Reading a nanobody interface on a DUF6723 family protein

The target is a DUF6723 family protein from Paraburkholderia tropica, or possibly one domain of it. The site spans strands, neighboring loops and a little helix, mixing charged side chains with nonpolar ones. Every structure and outcome here is computed, and no binding has been measured.

Target sequence: MSMRKAQLQAARLNAARGKVRAPTRDDYDVDIHPERIEEGRYYAALRILRTTDGKLIYPFDGCARPGPCTSADEVKEAARSMANELIRADVNDPEA

Starting nanobody: EVQLVESGGGLVQAGGSLRLSCVASGIVSSLEYMAWYRQPPGNERDWVATIADDLIVYADSVKGRFTVSRDNAKNTLYLQMNSLEPEDTATYYCWDYTRKIWGQGTLVTVSS

Predicted complex (target, then binder):
Amino acid sequence: MSMRKAQLQAARLNAARGKVRAPTRDDYDVDIHPERIEEGRYYAALRILRTTDGKLIYPFDGCARPGPCTSADEVKEAARSMANELIRADVNDPEA
Amino acid sequence: EVQLVESGGGLVQAGGSLRLSCVASGIVSSLEYMAWYRQPPGNERDWVATIADDLIVYADSVKGRFTVSRDNAKNTLYLQMNSLEPEDTATYYCWDYTRKIWGQGTLVTVSS
Repeated sequence: MSMRKAQLQAARLNAARGKVRAPTRDDYDVDIHPERIEEGRYYAALRILRTTDGKLIYPFDGCARPGPCTSADEVKEAARSMANELIRADVNDPEA
Repeated sequence: EVQLVESGGGLVQAGGSLRLSCVASGIVSSLEYMAWYRQPPGNERDWVATIADDLIVYADSVKGRFTVSRDNAKNTLYLQMNSLEPEDTATYYCWDYTRKIWGQGTLVTVSS
């Protein structure tokens, strides 16, 4: 292997070690768990993990908790909608 | 006040193994959202692995060689490192996403 080719290969391996590819919508793991506070009053626990680099996108300090909603199904739908918006924004401008 | 203290680093030959520990000191209820990072000499900090609840995700460069585990009874996060390579030489840090704190790091040197 020529010296130039070996140097280029080493640079590619080093870049791969130090960088991850840009995320797509399929690179997020979303977990939603509805929590009943009282009859007819639900919030959701929401977690969003970006799997390309293991970054926790949600929750974060000061984040809004999905809810309150009157049913578990309603709050899960609200949490999913919030997650979709957060993921769309992150794909467009990924957090460092 | 919670502090994270890494330990278990040292000098090891290529092909060897080490187990790192990250102990949370102070009053800690859980270590739910944690990560391992490493900083090679003269380089930026690289992600190694994240544990979020029951989900564990690894950087491609360490998959199959490194294993994360957690012992909530001891408030300790572990990184088992096998088949070590010189490229694994770095200071290893644990990160707590919930509390937004870093440990002070433990140095791992892998010699060829």

Numbering runs sequentially along each chain, not by an antibody scheme. Substitutions are always in the binder, whose CDRs are its three recognition loops. Each mutant is built on and compared with the current lead, initially the starting nanobody.

What do Thr50→Ser and Val57→Leu do in CDR2?

Prediction: The mutant ranks far worse. In the lead, Thr50 rests against target Gly54 and hydrogen-bonds to its backbone, while Val57 touches target Leu49. Serine keeps the hydroxyl but lacks a methyl, and leucine adds bulk. No reliable pose emerges to show which matters.

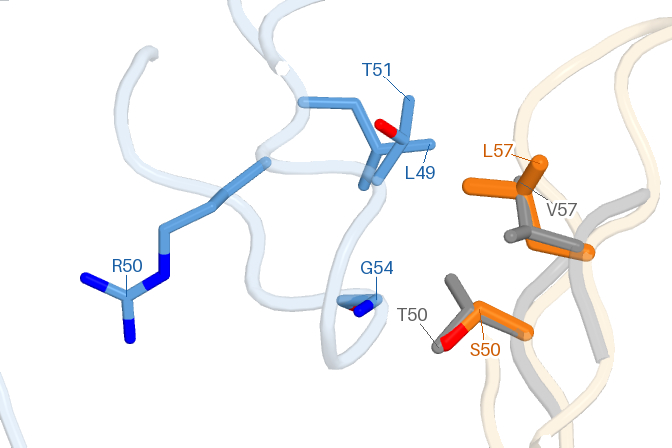
Thr50→Ser and Val57→Leu overlaid on the lead's pose near target Leu49 and Gly54, with old side chains gray, new ones orange and target residues blue. These views use one predicted model apiece and draw its polar contacts as dashes; the text follows the consensus of the predictions, so the two can differ.

How do Leu55→Phe and Val57→Ser, both in CDR2, fare?

Prediction: Modelled binding is far weaker. Both original side chains lie against target Leu49, and Leu55 also meets target Asp29. A rigid ring and a small polar group may suit this patch poorly, but the mutant's placement is uncertain.

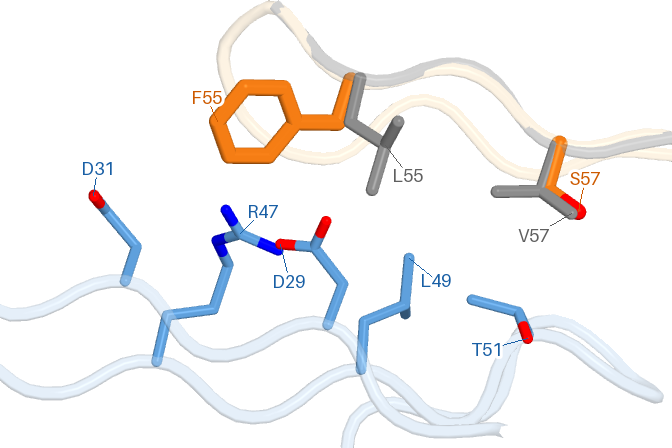
Leu55→Phe and Val57→Ser overlaid on the lead's pose beside target Asp29 and Leu49.

What follows from Tyr33→Phe in CDR1 with Val57→Leu in CDR2?

Prediction: The pair scores far below the lead. Tyr33 nestles against target Arg47, Leu56 and Pro59. Phenylalanine keeps the ring without the hydroxyl, while leucine enlarges the side chain facing target Leu49. With no dependable pose, the contacts cannot explain the drop.

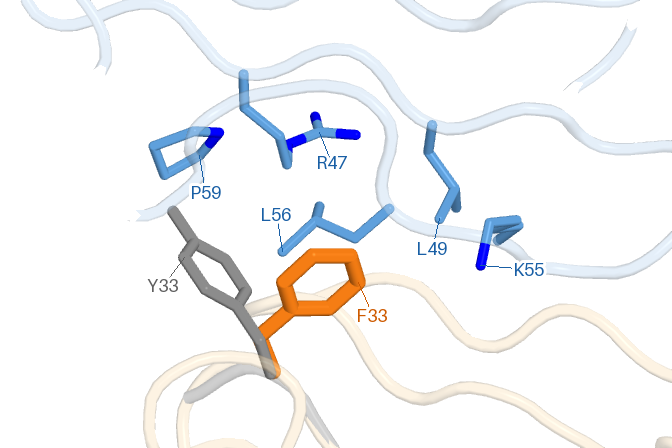
Tyr33→Phe overlaid on the lead's pose near target Arg47, Leu56 and Pro59.

What about Thr50→Lys in CDR2 with Tyr97→Gly in CDR3?

Prediction: These are predicted to impair binding severely. Both original residues hydrogen-bond to the backbone of target Gly54, and Tyr97 also leans on target Lys55 and Leu56. The mutant has no clear pose; lysine may crowd this close approach, while glycine offers no side chain to pack.

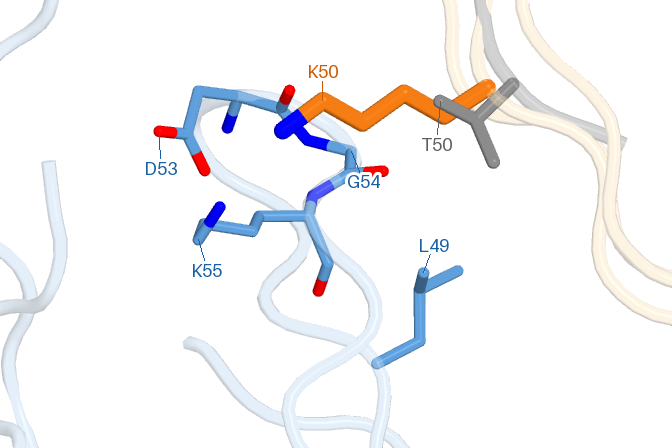
Thr50→Lys overlaid on the lead's pose beside target Gly54 and Lys55.

How do Leu55→Lys in CDR2 and Lys100→Arg in CDR3 compare?

Prediction: The mutant ranks better and becomes the current lead. Binder Lys55 gives up leucine's contact with target Leu49 but stays against target Asp29, now forming a salt bridge. Arg100 pairs with target Asp61, which lysine only grazed. Both plausibly help by complementing acidic groups, though their effects are not separated.

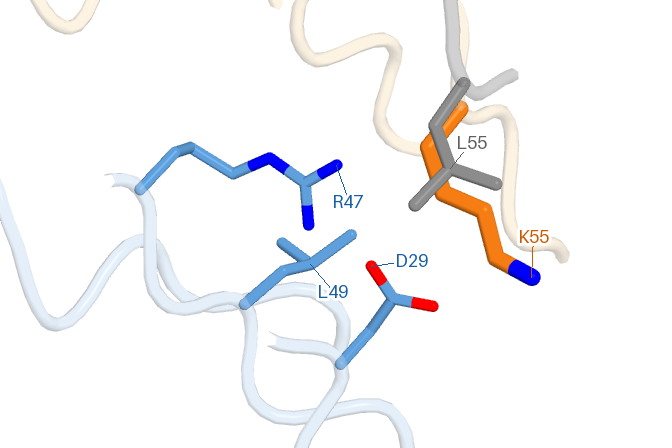
Leu55→Lys with target Asp29, Arg47 and Leu49.

What happens with Thr50→Arg in CDR2 and Tyr97→Thr in CDR3?

Prediction: Predicted binding is much weaker. The residues that hydrogen-bond to target Gly54 are both replaced, and no trustworthy pose results. Arginine may be too large here, and threonine too short to reach target Leu56.

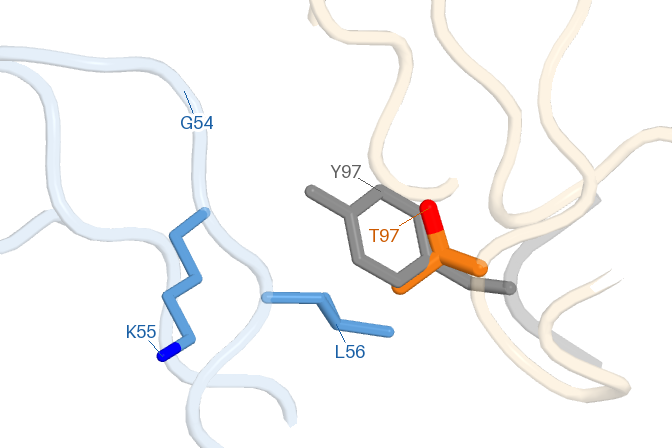
Tyr97→Thr overlaid on the lead's pose near target Gly54, Lys55 and Leu56.

Where do Tyr33→Arg in CDR1 and Val57→Thr in CDR2 leave the design?

Prediction: It ranks far worse. Arginine would replace the ring beside target Arg47 with a like charge, and threonine adds polarity where valine meets target Leu49 and Thr51. Either could be costly, but the complex is too uncertain to tell.

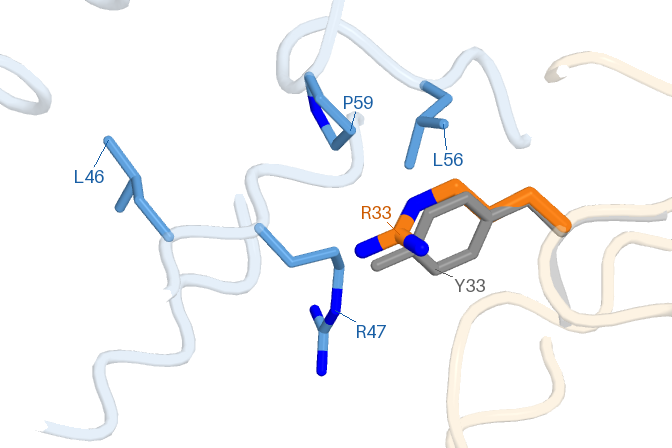
Tyr33→Arg overlaid on the lead's pose near target Arg47, Leu56 and Pro59.

What is the effect of Ala52→Glu in CDR2 with Arg100→Lys in CDR3?

Prediction: The combination is predicted to be strongly deleterious. Ala52 just brushes target Arg47, Leu49 and Leu56, perhaps leaving little room for a charged side chain. The arginine that bridges to target Asp61 also goes. No convincing pose is found.

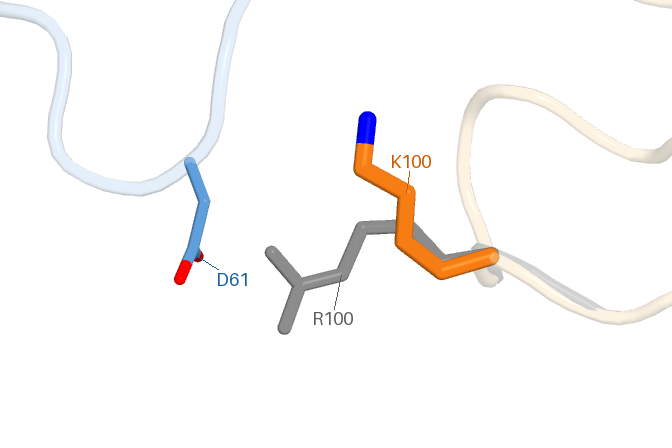
Arg100→Lys overlaid on the lead's pose beside target Asp61.

How does CDR3 respond to Tyr97→Asp and Arg99→Lys?

Prediction: The mutant scores far below the lead. The pose shifts, and Asp97 still touches target Leu56 but loses tyrosine's hydrogen bond to target Gly54 and contact with target Lys55. Position 99 has no consistent contact either way. Binder Asp53 moves clear of the like-charged target Asp31, without rescuing the result.

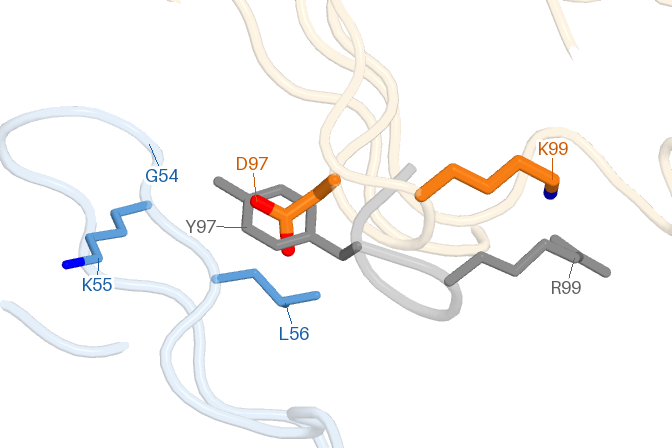
Tyr97→Asp and Arg99→Lys with target Gly54, Lys55 and Leu56.

And if Tyr97→Asp in CDR3 accompanies Asp53→Gly in CDR2?

Prediction: The pair is predicted to be about neutral, and the lead stays. The pose shifts, with Asp97 again touching only target Leu56. Glycine removes the negative charge near target Asp31, which might offset the lost tyrosine contacts. However, that charge pair also separates in the previous mutant, so contacts alone do not explain the difference.

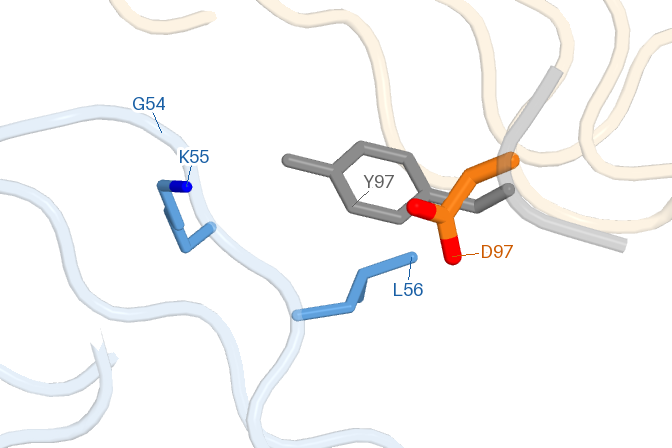
Tyr97→Asp with target Gly54, Lys55 and Leu56.

What comes of Tyr97→Met and Thr98→Phe in CDR3?

Prediction: They are predicted to improve binding, and this mutant becomes the lead. Of tyrosine's partners, Met97 keeps only target Leu56. Phe98 lies against target Pro59, Phe60 and Asp61, where threonine had no lasting contact. As the pose shifts, binder Ala52 and Lys55 settle against target Leu49, Arg100 bridges to target Glu95, and framework Trp47 leaves target Thr52. The new aromatic packing is a plausible contributor, but is not tested alone.

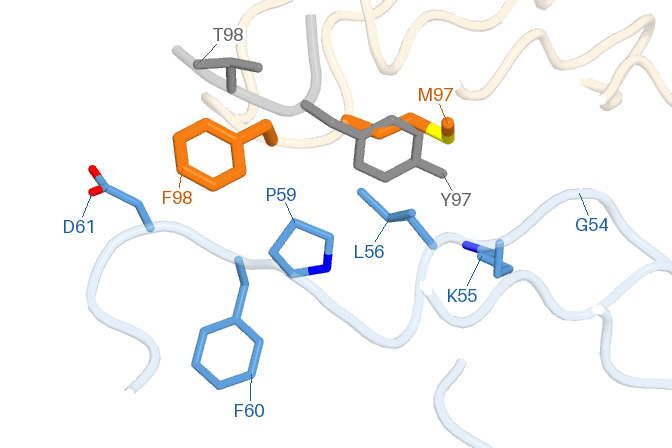
Tyr97→Met and Thr98→Phe with target Leu56, Pro59, Phe60 and Asp61.

How do Ser29→Ala in CDR1 and Val57→Leu in CDR2 perform?

Prediction: The mutant ranks worse. Binder position 29 stays off the interface, leucine meets target Leu49 and Thr51 as valine does, and Met97 gains contact with target Lys55. None of this accounts for the decline.

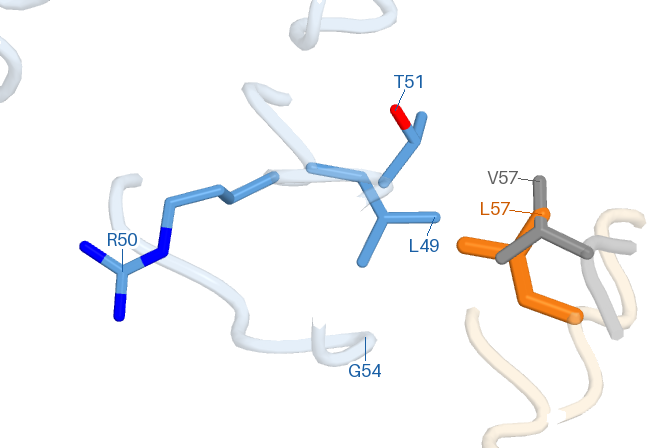
Val57→Leu with target Leu49, Arg50, Thr51 and Gly54.

What if Val28→Gly in CDR1 is paired with Val57→Leu in CDR2?

Prediction: This mutant scores above the lead and replaces it. Leu57 keeps valine's partners, target Leu49 and Thr51, and position 28 makes no stable contact before or after. Binder Asp54 no longer sits near target Asp31, which may ease repulsion. Since Val57→Leu also appears in the previous mutant, the differing outcomes point to CDR1, perhaps through loop shape.

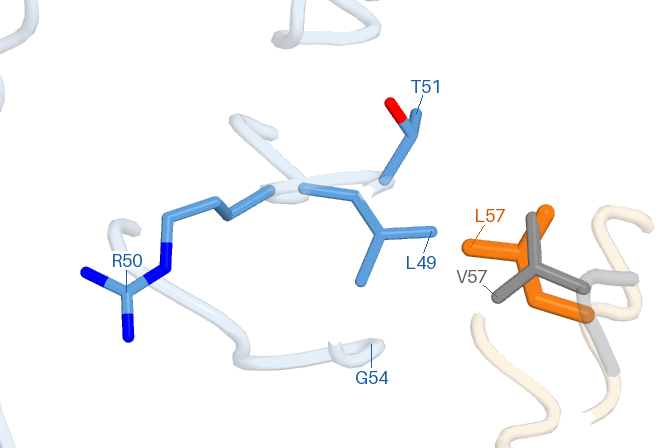
Val57→Leu beside target Leu49, Arg50, Thr51 and Gly54.

What results from Tyr33→Gln in CDR1 and Leu57→Val in CDR2?

Prediction: Computed binding is far weaker. Gln33 retains target Leu56 but loses target Arg47 and Pro59, and Val57 keeps target Thr51 but loses target Leu49. The pose shifts, breaking a backbone hydrogen bond between Phe98 and target Asp61. Valine serves in earlier leads, so suspicion falls more on the missing ring.

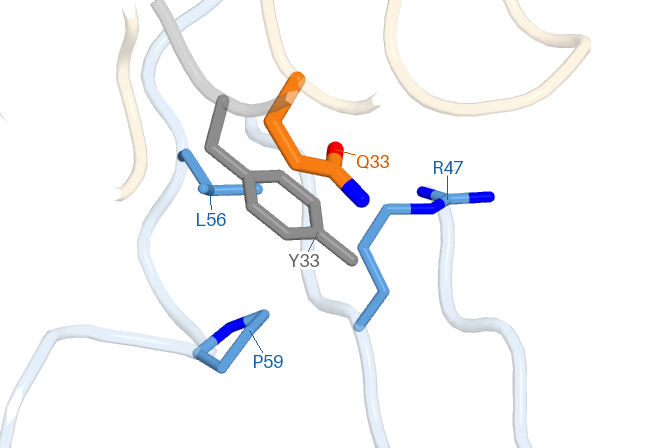
Tyr33→Gln with target Arg47, Leu56 and Pro59.

How do Tyr33→Lys in CDR1 and Leu57→Tyr in CDR2 turn out?

Prediction: The design ranks far worse. Lysine would put a flexible, positive chain where the ring meets target Arg47, and tyrosine may overfill the space by target Leu49 and Thr51. No credible pose is available to check either idea.

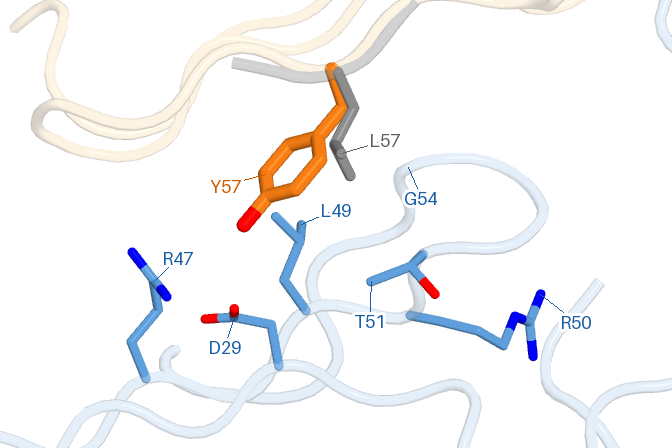
Leu57→Tyr overlaid on the lead's pose near target Leu49 and Thr51.

What do Thr50→Lys and Leu57→Ile bring to CDR2?

Prediction: They are predicted to impair binding greatly. Isoleucine changes only the branching beside target Leu49 and Thr51, whereas lysine replaces the compact hydrogen-bonding group at target Gly54. Lysine seems the likelier cause, though the pose is unresolved.

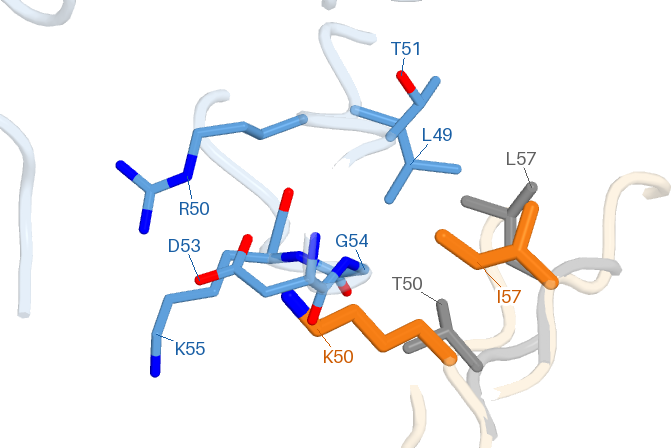
Thr50→Lys and Leu57→Ile overlaid on the lead's pose near target Leu49, Thr51 and Gly54.

What is expected of Thr50→Asn in CDR2 with Phe98→Arg in CDR3?

Prediction: The mutant scores far below the lead. It docks differently, with Asn50 hydrogen-bonding to target Ser81 and Arg98 touching target Ala89 and bridging to target Asp93. These new contacts apparently cannot replace Thr50's hold on target Gly54 and Phe98's on target Pro59, Phe60 and Asp61.

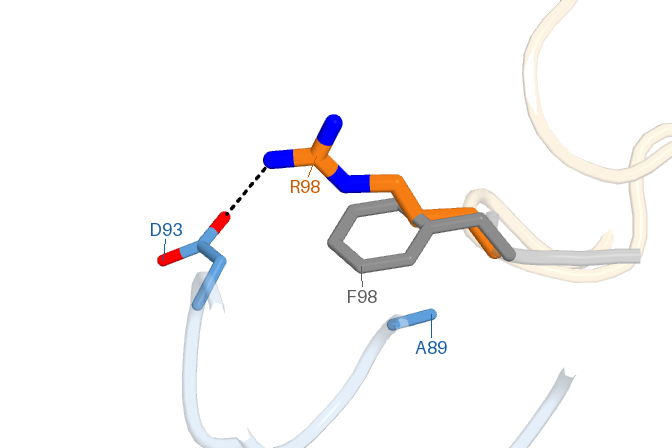
Phe98→Arg with target Ala89 and Asp93, the earlier binder overlaid on the new pose.

What about Leu57→Phe in CDR2 with Phe98→Leu in CDR3?

Prediction: The exchange is predicted to be highly deleterious. Both positions stay hydrophobic, yet no reliable pose remains. Shape may matter: a ring could crowd target Leu49 and Thr51, while leucine may cover target Pro59 and Phe60 less well.

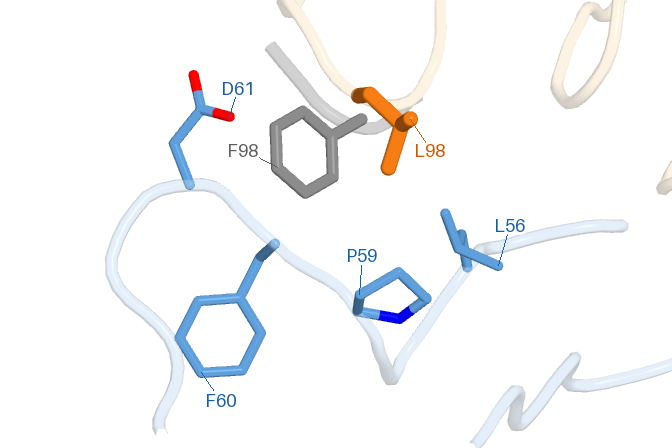
Phe98→Leu with target Leu56, Pro59, Phe60 and Asp61.

How do Leu57→Pro in CDR2 and Arg100→Lys in CDR3 fare?

Prediction: Predicted binding is much weaker. Pro57 keeps target Leu49 but loses target Thr51, and proline may also strain the backbone. Lys100 makes no persistent contact where arginine bridges to target Glu95, suggesting that positive charge alone is not enough.

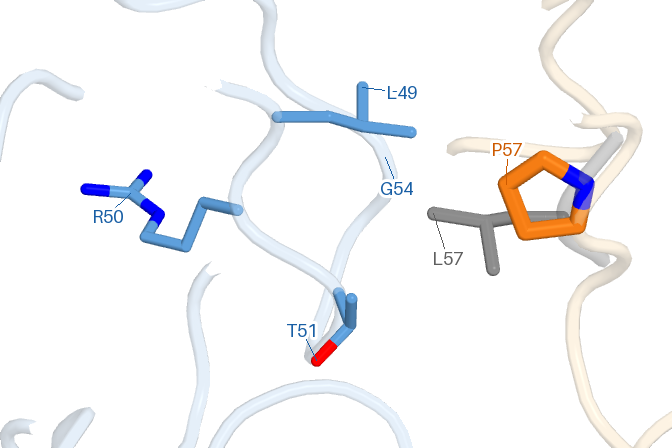
Leu57→Pro with target Leu49, Arg50, Thr51 and Gly54.

The best design overall carries Val28→Gly, Leu55→Lys, Val57→Leu, Tyr97→Met, Thr98→Phe and Lys100→Arg. It ranks far better than the start, and its interface is predicted with confidence.

Final nanobody: EVQLVESGGGLVQAGGSLRLSCVASGIGSSLEYMAWYRQPPGNERDWVATIADDKILYADSVKGRFTVSRDNAKNTLYLQMNSLEPEDTATYYCWDMFRRIWGQGTLVTVSS

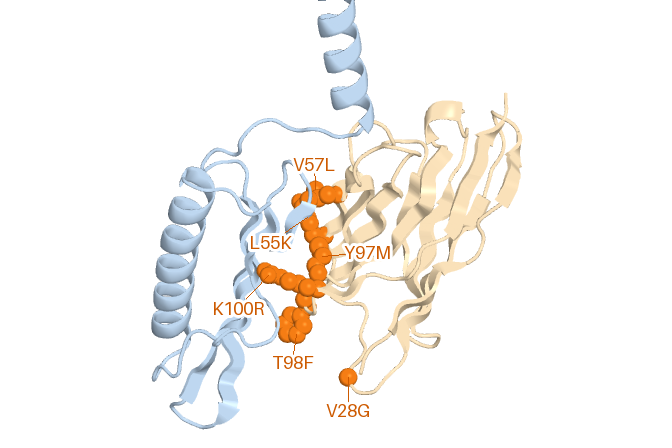
The whole final complex, with the target pale blue, the binder pale orange and side chains that differ from the start as orange spheres.

What does this target want from a binder? Because substitutions come in pairs, preferences at single positions are inferences. The predictions favor tyrosine at binder position 33 against target Arg47, Leu56 and Pro59, and threonine at 50 against the backbone of target Gly54. Every mutant that changes either ranks far worse. Around target Leu49, they favor a small alanine at 52 and leucine or valine at 57. In CDR3, they favor methionine at 97 against target Leu56, together with phenylalanine at 98 over target Pro59, Phe60 and Asp61.

Positive side chains are favored where they reach acids: lysine at 55 for target Asp29, and arginine at 100 for target Glu95 or Asp61. The framework also takes part, with Trp47 against target Asp53 and Gly54, and Asn43 and Asp46 against target Arg17.

The predictions argue against long, charged side chains at binder positions 33, 50 and 52, aromatic rings, proline or small polar groups at 57, and giving up Phe98 or Arg100. Acids near target Asp31 may also be worth avoiding, although binder Asp53 remains there and its removal is never tested alone.